Student: The target is a DUF1330 domain-containing protein from Actinomycetota: MATLVVLSTPRVGEEEALQTYVQQVMPLLVGAGGTVVKRVGITDVVAGSPGPGFVFVMDFEKVTTIQDVFRSPAYAALIPVRDRGFERMEILITEDLPSTGG

The starting binder is a nanobody, numbered sequentially along its chain: QVQLVESGGGLVQAGGSLRLSCAASGAVSRISRFTWFRQAPGKEREFVAAVSWKSGSTTYLPSVKGRFTISRDNAKNTVYLQMSSLKPEDTAVYYCGGFEFGRGDPWDFKVYWGQGTQVTVSS

The two are predicted to dock like this:
């Protein structure tokens, strides 16, 4: 099981580009089997400098599934509109930590 | 408030063709992208093709590009998937998905799903 975590800060005045990015990337993520786990707005930053905005979390079967989406030509075509719509975006690919189930 | 109904599935020999239809009803103007997905037994759902409702721009799974064509007819509220050069590995239940995105927060989205239509490709 792998998890995509995205921290994003919208760029003021670029709402059209932001919407374009999200509307085009989401079918790619859902189509790769992504399931939304959480969508939250950042209210306070206790430590660090993530900026204001949102945290978006999706689960996938495995890390390579997520890597393939972000390495795809379809995603590469979205990078200019992503960078126009967002002042900041951190895209993190994570996997479950091992458990001591034994 | 959007209903999607797929049709056009069936049994076909390898190399054959089928056209799937996804008839949308209700508040169809809320849908910005229509997408075909498929799911074979024991496998995860996978993206097949998408079309923008407004612009008509398209995206395809690499393994179907050149064989499948997605299109839309805005006047009939219908999206099509023309499938040709079908292979046994295309056997799956095909689902139409409609994506509605939030007006103030596009990270807020809803997918409307159809019931699916079975496509079976025999060798």
């Amino acid at each position: 099981m792998a998890t995509l975590v995205v921290l994003s800060t919208p760029r003021v005045g670029e709402e059209e580009a932001l919407q374009t990015y999200v509307q085009q990337v989401m079918p790619l993520l859902v189509g790769a089997g992504g399931t939304v786990v959480k969508r939250v707005g950042i209210t306070d930053v206790v430590a660090g400098s993530p900026g204001p905005g949102f945290v978006f979390v999706m689960d996938f079967e495995k890390v390579t599934t997520i890597q393939d989406v972000f390495r795809s030509p379809a995603y590469a075509a979205l990078i200019p509109v992503r960078d126009r719509g967002f002042e900041r975006m951190e895209i993190l690919i994570t996997e479950d930590l091992p458990s001591t189930g034994g | 408030q959007v209903q999607l109904v797929e049709s056009g599935g069936g049994l076909v020999q390898a190399g054959g063709s089928l056209r799937l239809s996804c008839a949308a009803s209700g508040a169809v103007s809320r849908i910005s992208r229509f997408t075909w997905f498929r799911q074979a037994p024991g496998k995860e759902r996978e993206f097949v093709a998408a079309v923008s409702w407004k612009s008509g721009s398209t995206t395809y799974l690499p393994s179907v590009k050149g064989r499948f064509t997605i299109s839309r007819d805005n006047a009939k509220n219908t999206v099509y998937l023309q499938m040709s050069s079908l292979k046994p590995e295309d056997t799956a239940v095909y689902y139409c998905g409609g994506f509605e995105f939030g007006r103030g927060d596009p990270w807020d989205f809803k997918v409307y799903w159809g019931q699916g239509t079975q496509v079976t490709v025999s060798s």

How does it sit?

Tutor: All structures and outcomes here are computed from models, not measured. The binder lies along a target helix bearing V22, Q23, M26, P27 and V30. Its CDR3 loop supplies F99, F101, P106, W107 and F109, with the last two also reaching the target's strands, while D105 and D108 form salt bridges with target R39. Framework residues F37, F47 and W113 rest on the helix too.

Student: Is S32→R, in CDR1, predicted to weaken or strengthen binding?

Tutor: Neither; it's about steady. Serine and arginine both only graze target Q23, so the added length and charge seem to find no use. The starting design remains the running best.

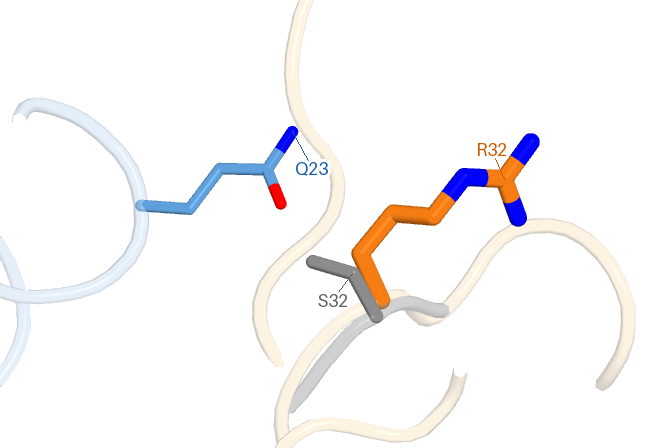
Binder edit S32→R near target Q23, with the old side chain gray, the new one orange and target residues blue. Only one of the repeated predictions is pictured each time, with dashes for its possible hydrogen bonds; the text goes by what most predictions agree on, which may be fewer bonds.

Student: Do D105→N and F109→Y reduce the binder's predicted hold?

Tutor: Yes, greatly, and no reliable pose emerges. Asparagine lacks the charge that paired with target R39, and tyrosine brings a hydroxyl to the greasy patch of target M26, V30, V36 and F56. Either could be costly; both are dropped.

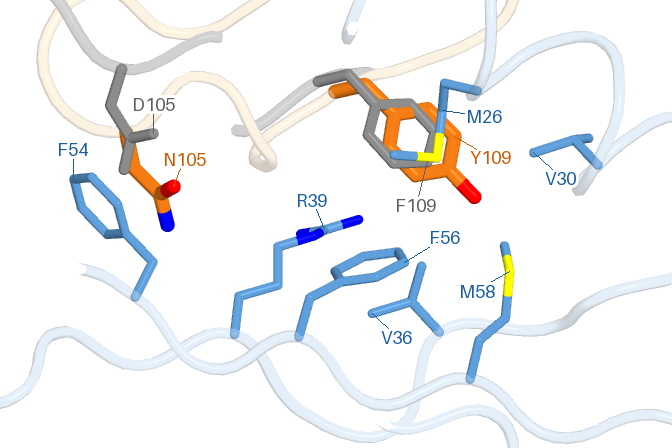
D105→N and F109→Y, with target M26, V30, V36 and R39.

Student: Do R33→T and G102→S disrupt the modelled association?

Tutor: No, they promote it, and this becomes the running best. In CDR1, R33 lay against target Q23, whereas threonine just brushes Q23 and P27. Position 102 in CDR3 makes no lasting contact either way. Binder F99 gains target M26, and binder E46 gains a backbone hydrogen bond with target G31. A shorter side chain at 33 may allow closer seating, but neither edit is isolated.

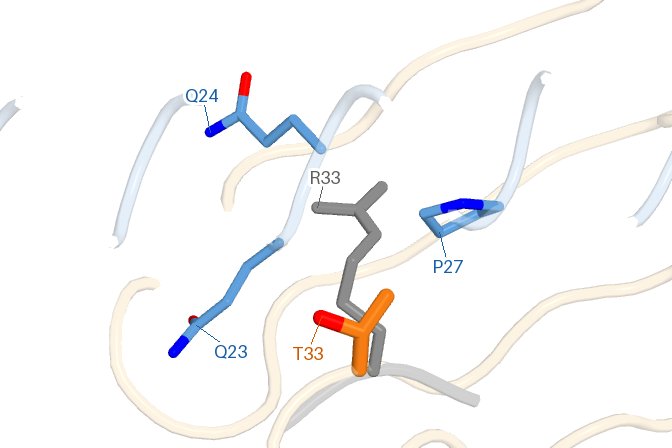
R33→T, with target Q23, Q24 and P27.

Student: How should the S32→H variant rank against the running best in predicted binding?

Tutor: Below it. Histidine presses against target Q23, which serine only skimmed, so the contacts don't explain the loss. Serine stays.

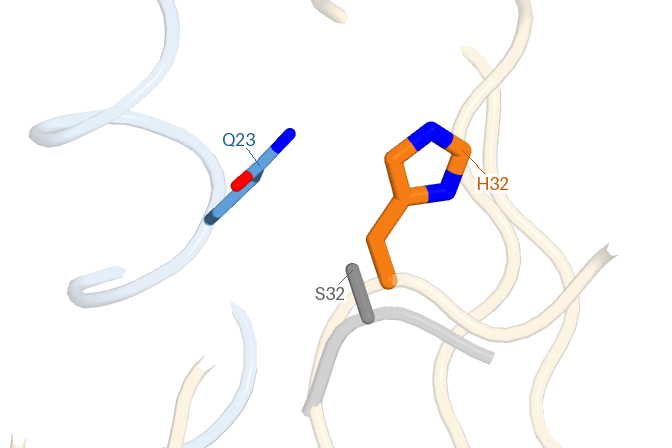
S32→H beside target Q23.

Student: If a variant with W107→V and F109→R were built, would it be expected to beat the running best?

Tutor: Probably not; it falls far short, with no dependable pose. W107 fills a hydrophobic pocket including target V22, M26, F54, F56, F86 and M89. Valine probably leaves much of that empty, while arginine puts charge where F109 met target M26, V30 and V36.

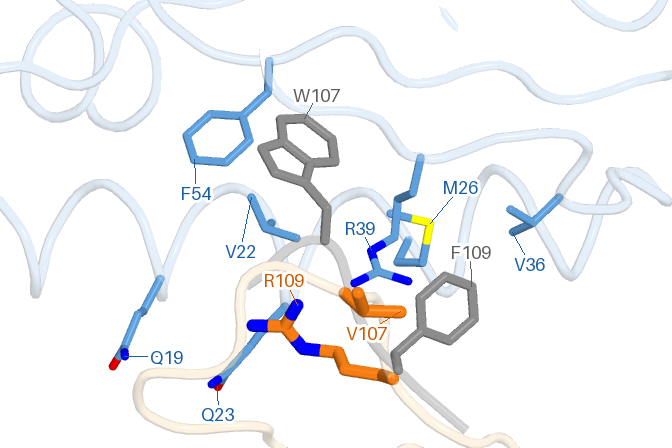
W107→V and F109→R laid onto the earlier design's pose, with target V22, M26, V36 and F54.

Student: For S52→L, in CDR2, which way does predicted binding move?

Tutor: Upward, making this the running best. Serine had no stable contact, but leucine reaches target T20, Q23 and Q24, presumably covering their nonpolar carbons. Binder T33 now hydrogen-bonds to the backbone of target Q23, and binder T59 to target Q24. These gains apparently outweigh two lost hydrogen bonds, from binder E44 and E46 to target T65 and G31.

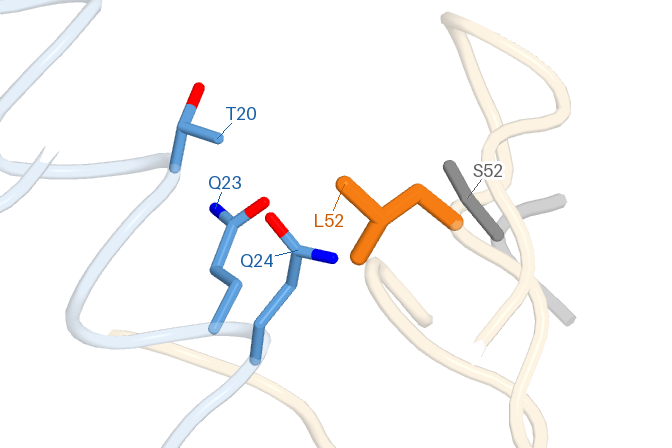
S52→L, with target T20, Q23 and Q24.

Student: Do T33→I and F101→I weaken or strengthen predicted binding?

Tutor: They weaken it sharply, leaving the pose uncertain. Isoleucine lacks threonine's hydroxyl for bonding to the target's Q23 backbone, and it lacks the flat ring that F101 spread over target V22, Q23 and M26. The two effects can't be separated.

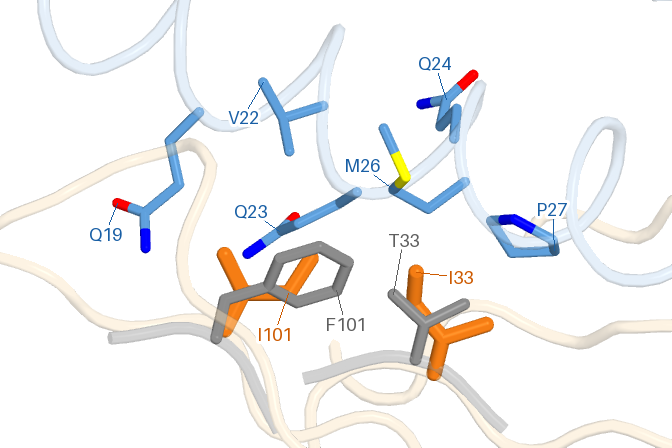
T33→I and F101→I, with target V22, Q23 and M26.

Student: Do S32→T and W107→F loosen the modelled hold?

Tutor: Yes. Threonine makes fuller contact with target Q23. Phenylalanine keeps target V22, F54, F56 and F86, but loses V6, M26, M89 and the hydrogen bond tryptophan makes to S8 in the running best. Binder T59 also trades its target Q24 bond for contact with A74. An underfilled pocket is plausible, though S32→T may contribute.

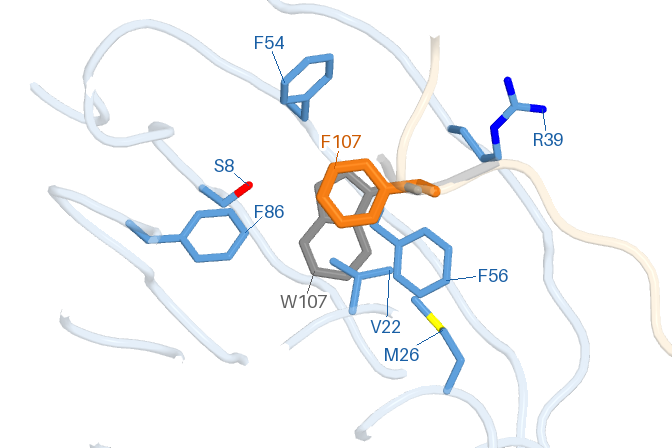
W107→F, with target S8, V22, M26, F54, F56 and F86.

Student: Are T35→S and L52→F predicted to disrupt association?

Tutor: Yes. In CDR1, serine lacks threonine's methyl and only grazes target P27. Phenylalanine at 52 keeps target Q24 but gives up T20 and Q23, and binder T59 loses its hydrogen bond. Both substitutions seem to fit the helix less closely.

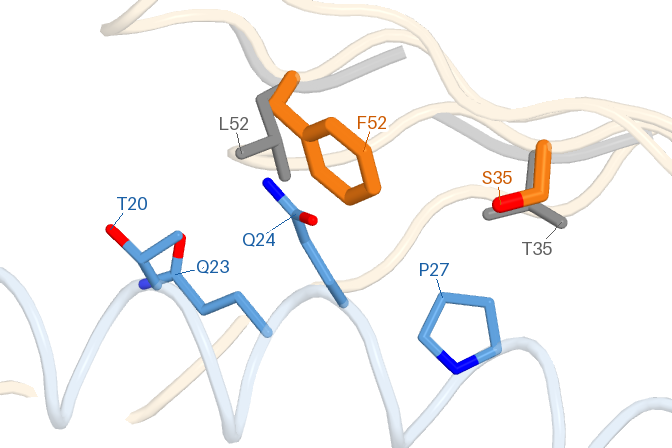
T35→S and L52→F, with target T20, Q23, Q24 and P27.

Student: Where does P106→S rank in predicted binding?

Tutor: Far below the running best. Proline sits against target L18 and F54; serine meets V22 instead, and neighboring binder W107 loses target F54. Proline's rigid ring probably both covers nonpolar surface and shapes the loop around the tryptophan.

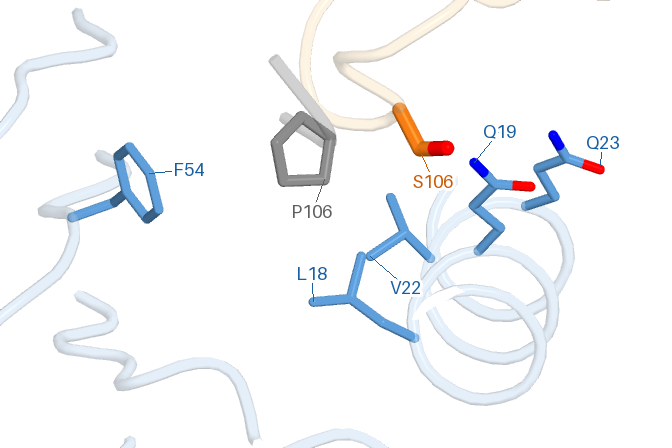
P106→S, with target L18, V22 and F54.

Student: Would D108→E with V111→L, both in CDR3, be expected to beat the running best?

Tutor: Most likely, yes, and both are carried forward. Glutamate keeps aspartate's packing and salt bridge with target R39. Leucine lightly touches target V30, which valine didn't reach, while binder W113 loses that contact. Extra length might improve the fit at either position, but the contacts don't settle which.

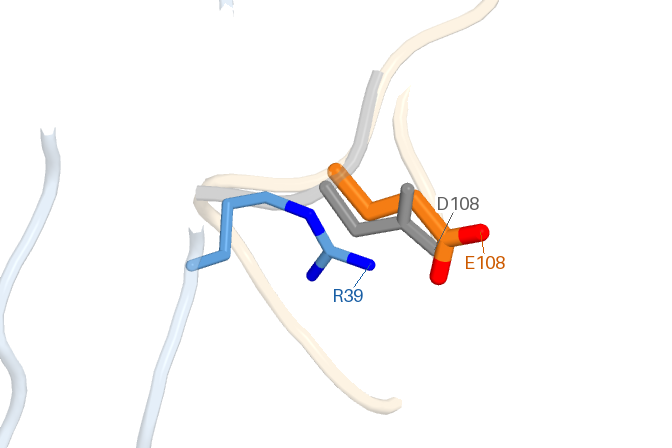
D108→E beside target R39.

Student: With F99→I and L111→M, what is the direction of predicted binding?

Tutor: Steeply downward. F99 spans target M26, P27 and V30, but isoleucine keeps only P27, a contact binder A50 also picks up. Methionine brushes target V30 just as leucine does, so losing the ring is the likelier cause.

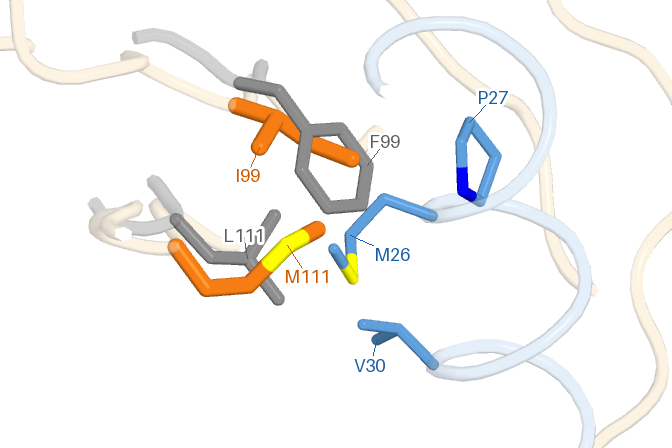
F99→I and L111→M, with target M26, P27 and V30.

Student: Does W107→Y weaken or strengthen modelled binding?

Tutor: It weakens it. Tyrosine hydrogen-bonds to target S8 and lies against R39 and F54, but gives up V22, M26, F56, F86 and M89. A polar bond apparently can't replace tryptophan's broad hydrophobic coverage.

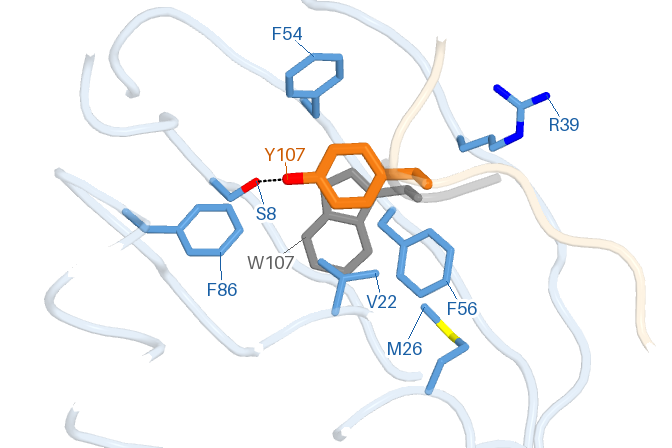
W107→Y, with target S8, V22, M26, R39, F54, F56 and F86.

Student: Do L52→F and F99→Y reduce the predicted hold?

Tutor: Yes, severely. Phenylalanine at 52 again loses target Q23, and binder T59 again loses its bond. Tyrosine keeps target P27 and V30 but not M26. New contacts from binder T33 and E44 don't compensate. The fall exceeds that of the earlier L52→F variant, hinting that the hydroxyl at 99 fits poorly, though the other residues differ too.

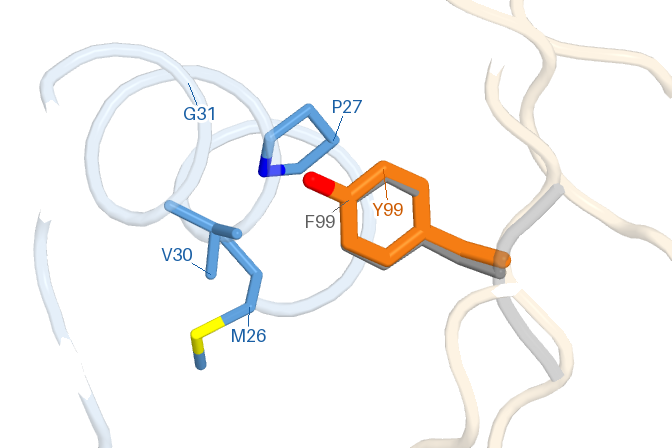
F99→Y, with target M26, P27, V30 and G31.

Student: Do L52→G and K54→G, in CDR2, disrupt the computed association?

Tutor: Yes. Glycine at 52 gives up target Q23 and Q24, and the hydrogen bonds from binder T33 and T59 disappear. Position 54 has no lasting contact before or after. Leucine may brace those bonds, although two glycines could also loosen the loop.

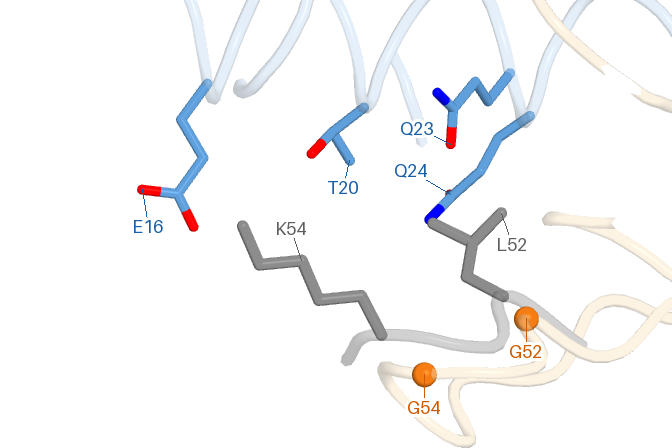
L52→G and K54→G, with target E16, T20, Q23 and Q24.

Student: How does L111→F rank against the running best in predicted binding?

Tutor: Far below it. The ring makes fuller contact with target V30, but binder F37 loses that residue and binder T59 loses target Q24. Binder E44 gains a salt bridge to target K62, and binder F47 gains packing and a backbone bond with target G31. This reshuffling suggests the bulk pushes the binder into a less favorable position.

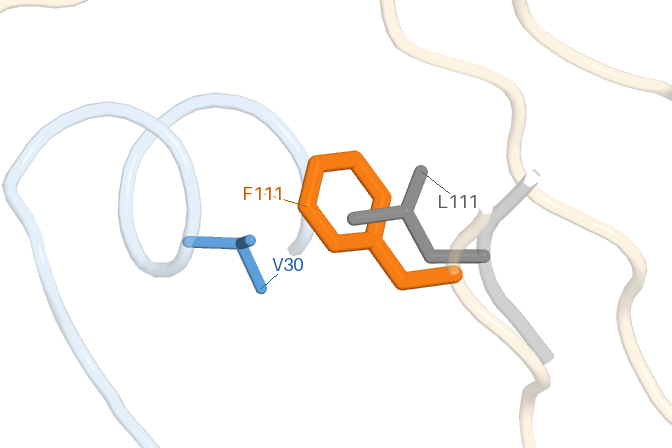
L111→F beside target V30.

Student: If built, would the F99→Q variant be expected to beat the running best?

Tutor: Probably not; it falls far behind and has no trustworthy pose. A polar amide replaces the ring covering target M26, P27 and V30. Together with the isoleucine and tyrosine variants, this suggests the site favors a broad, wholly nonpolar side chain.

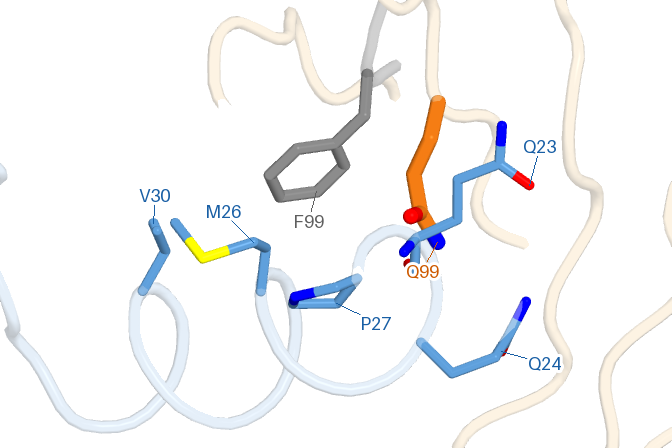
F99→Q, with target M26, P27 and V30.

Student: For T59→A with F109→Y, which way does predicted binding go?

Tutor: Downward. Alanine in CDR2 loses the hydrogen bond to target Q24, a plausible cost. Tyrosine retains target M26, V30 and V36, and binder F47 gains target G31. Since F109→Y keeps a pose here, the earlier collapse may owe more to D105→N or that combination, though the backgrounds differ.

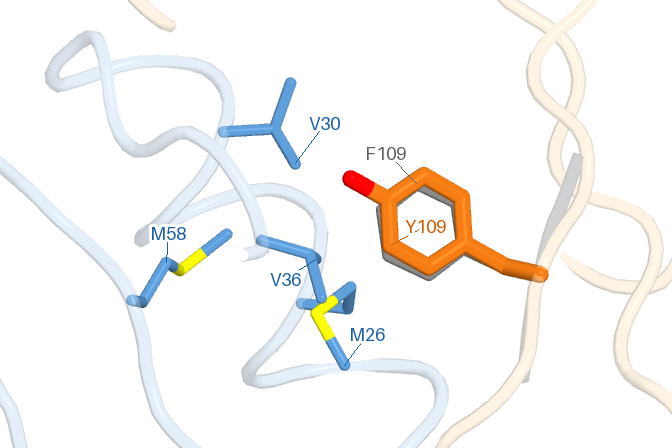
F109→Y, with target M26, V30, V36 and M58.

Student: Which design comes out best overall?

Tutor: The one carrying R33→T, G102→S, S52→L, D108→E and V111→L, which has a confident modelled interface and is predicted to bind far better than the start.

Its sequence is: QVQLVESGGGLVQAGGSLRLSCAASGAVSRISTFTWFRQAPGKEREFVAAVLWKSGSTTYLPSVKGRFTISRDNAKNTVYLQMSSLKPEDTAVYYCGGFEFSRGDPWEFKLYWGQGTQVTVSS

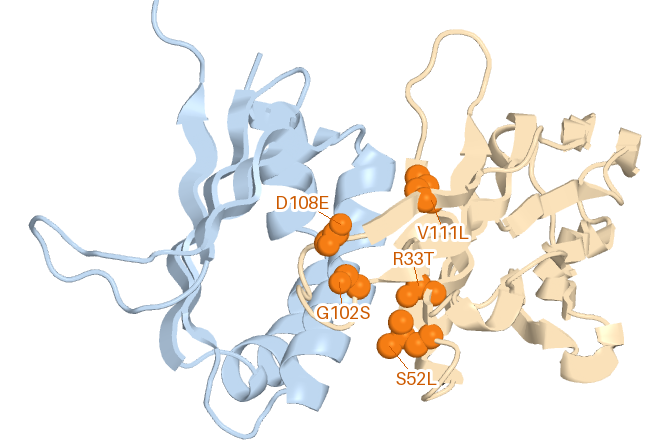
The final complex, with the target pale blue, the binder pale orange and side chains that differ from the start as orange spheres.

Student: What does this target want from a binder?

Tutor: The predictions favor a hydrophobic CDR3 core: W107 filling the pocket between the target's helix and strands, rigid P106 beside it, and F99, F101 and F109 covering the helix from target V22 to V30. They favor acidic side chains at binder 105 and 108, facing target R39. Along target Q23 and Q24, they favor leucine at binder 52, with T33 and T59 supplying hydrogen bonds, while binder T35, F37 and F47 cover the stretch from target P27 to G31.

They disfavor smaller rings at binder 107, serine at 106, polar groups at 99 and phenylalanine at 111, and probably either glycine or phenylalanine at 52. The evidence is firmest at 52, 99, 106, 107 and 111, where single edits were compared. An added contact is no gain in itself: the modelled improvements all keep the hydrophobic core in place.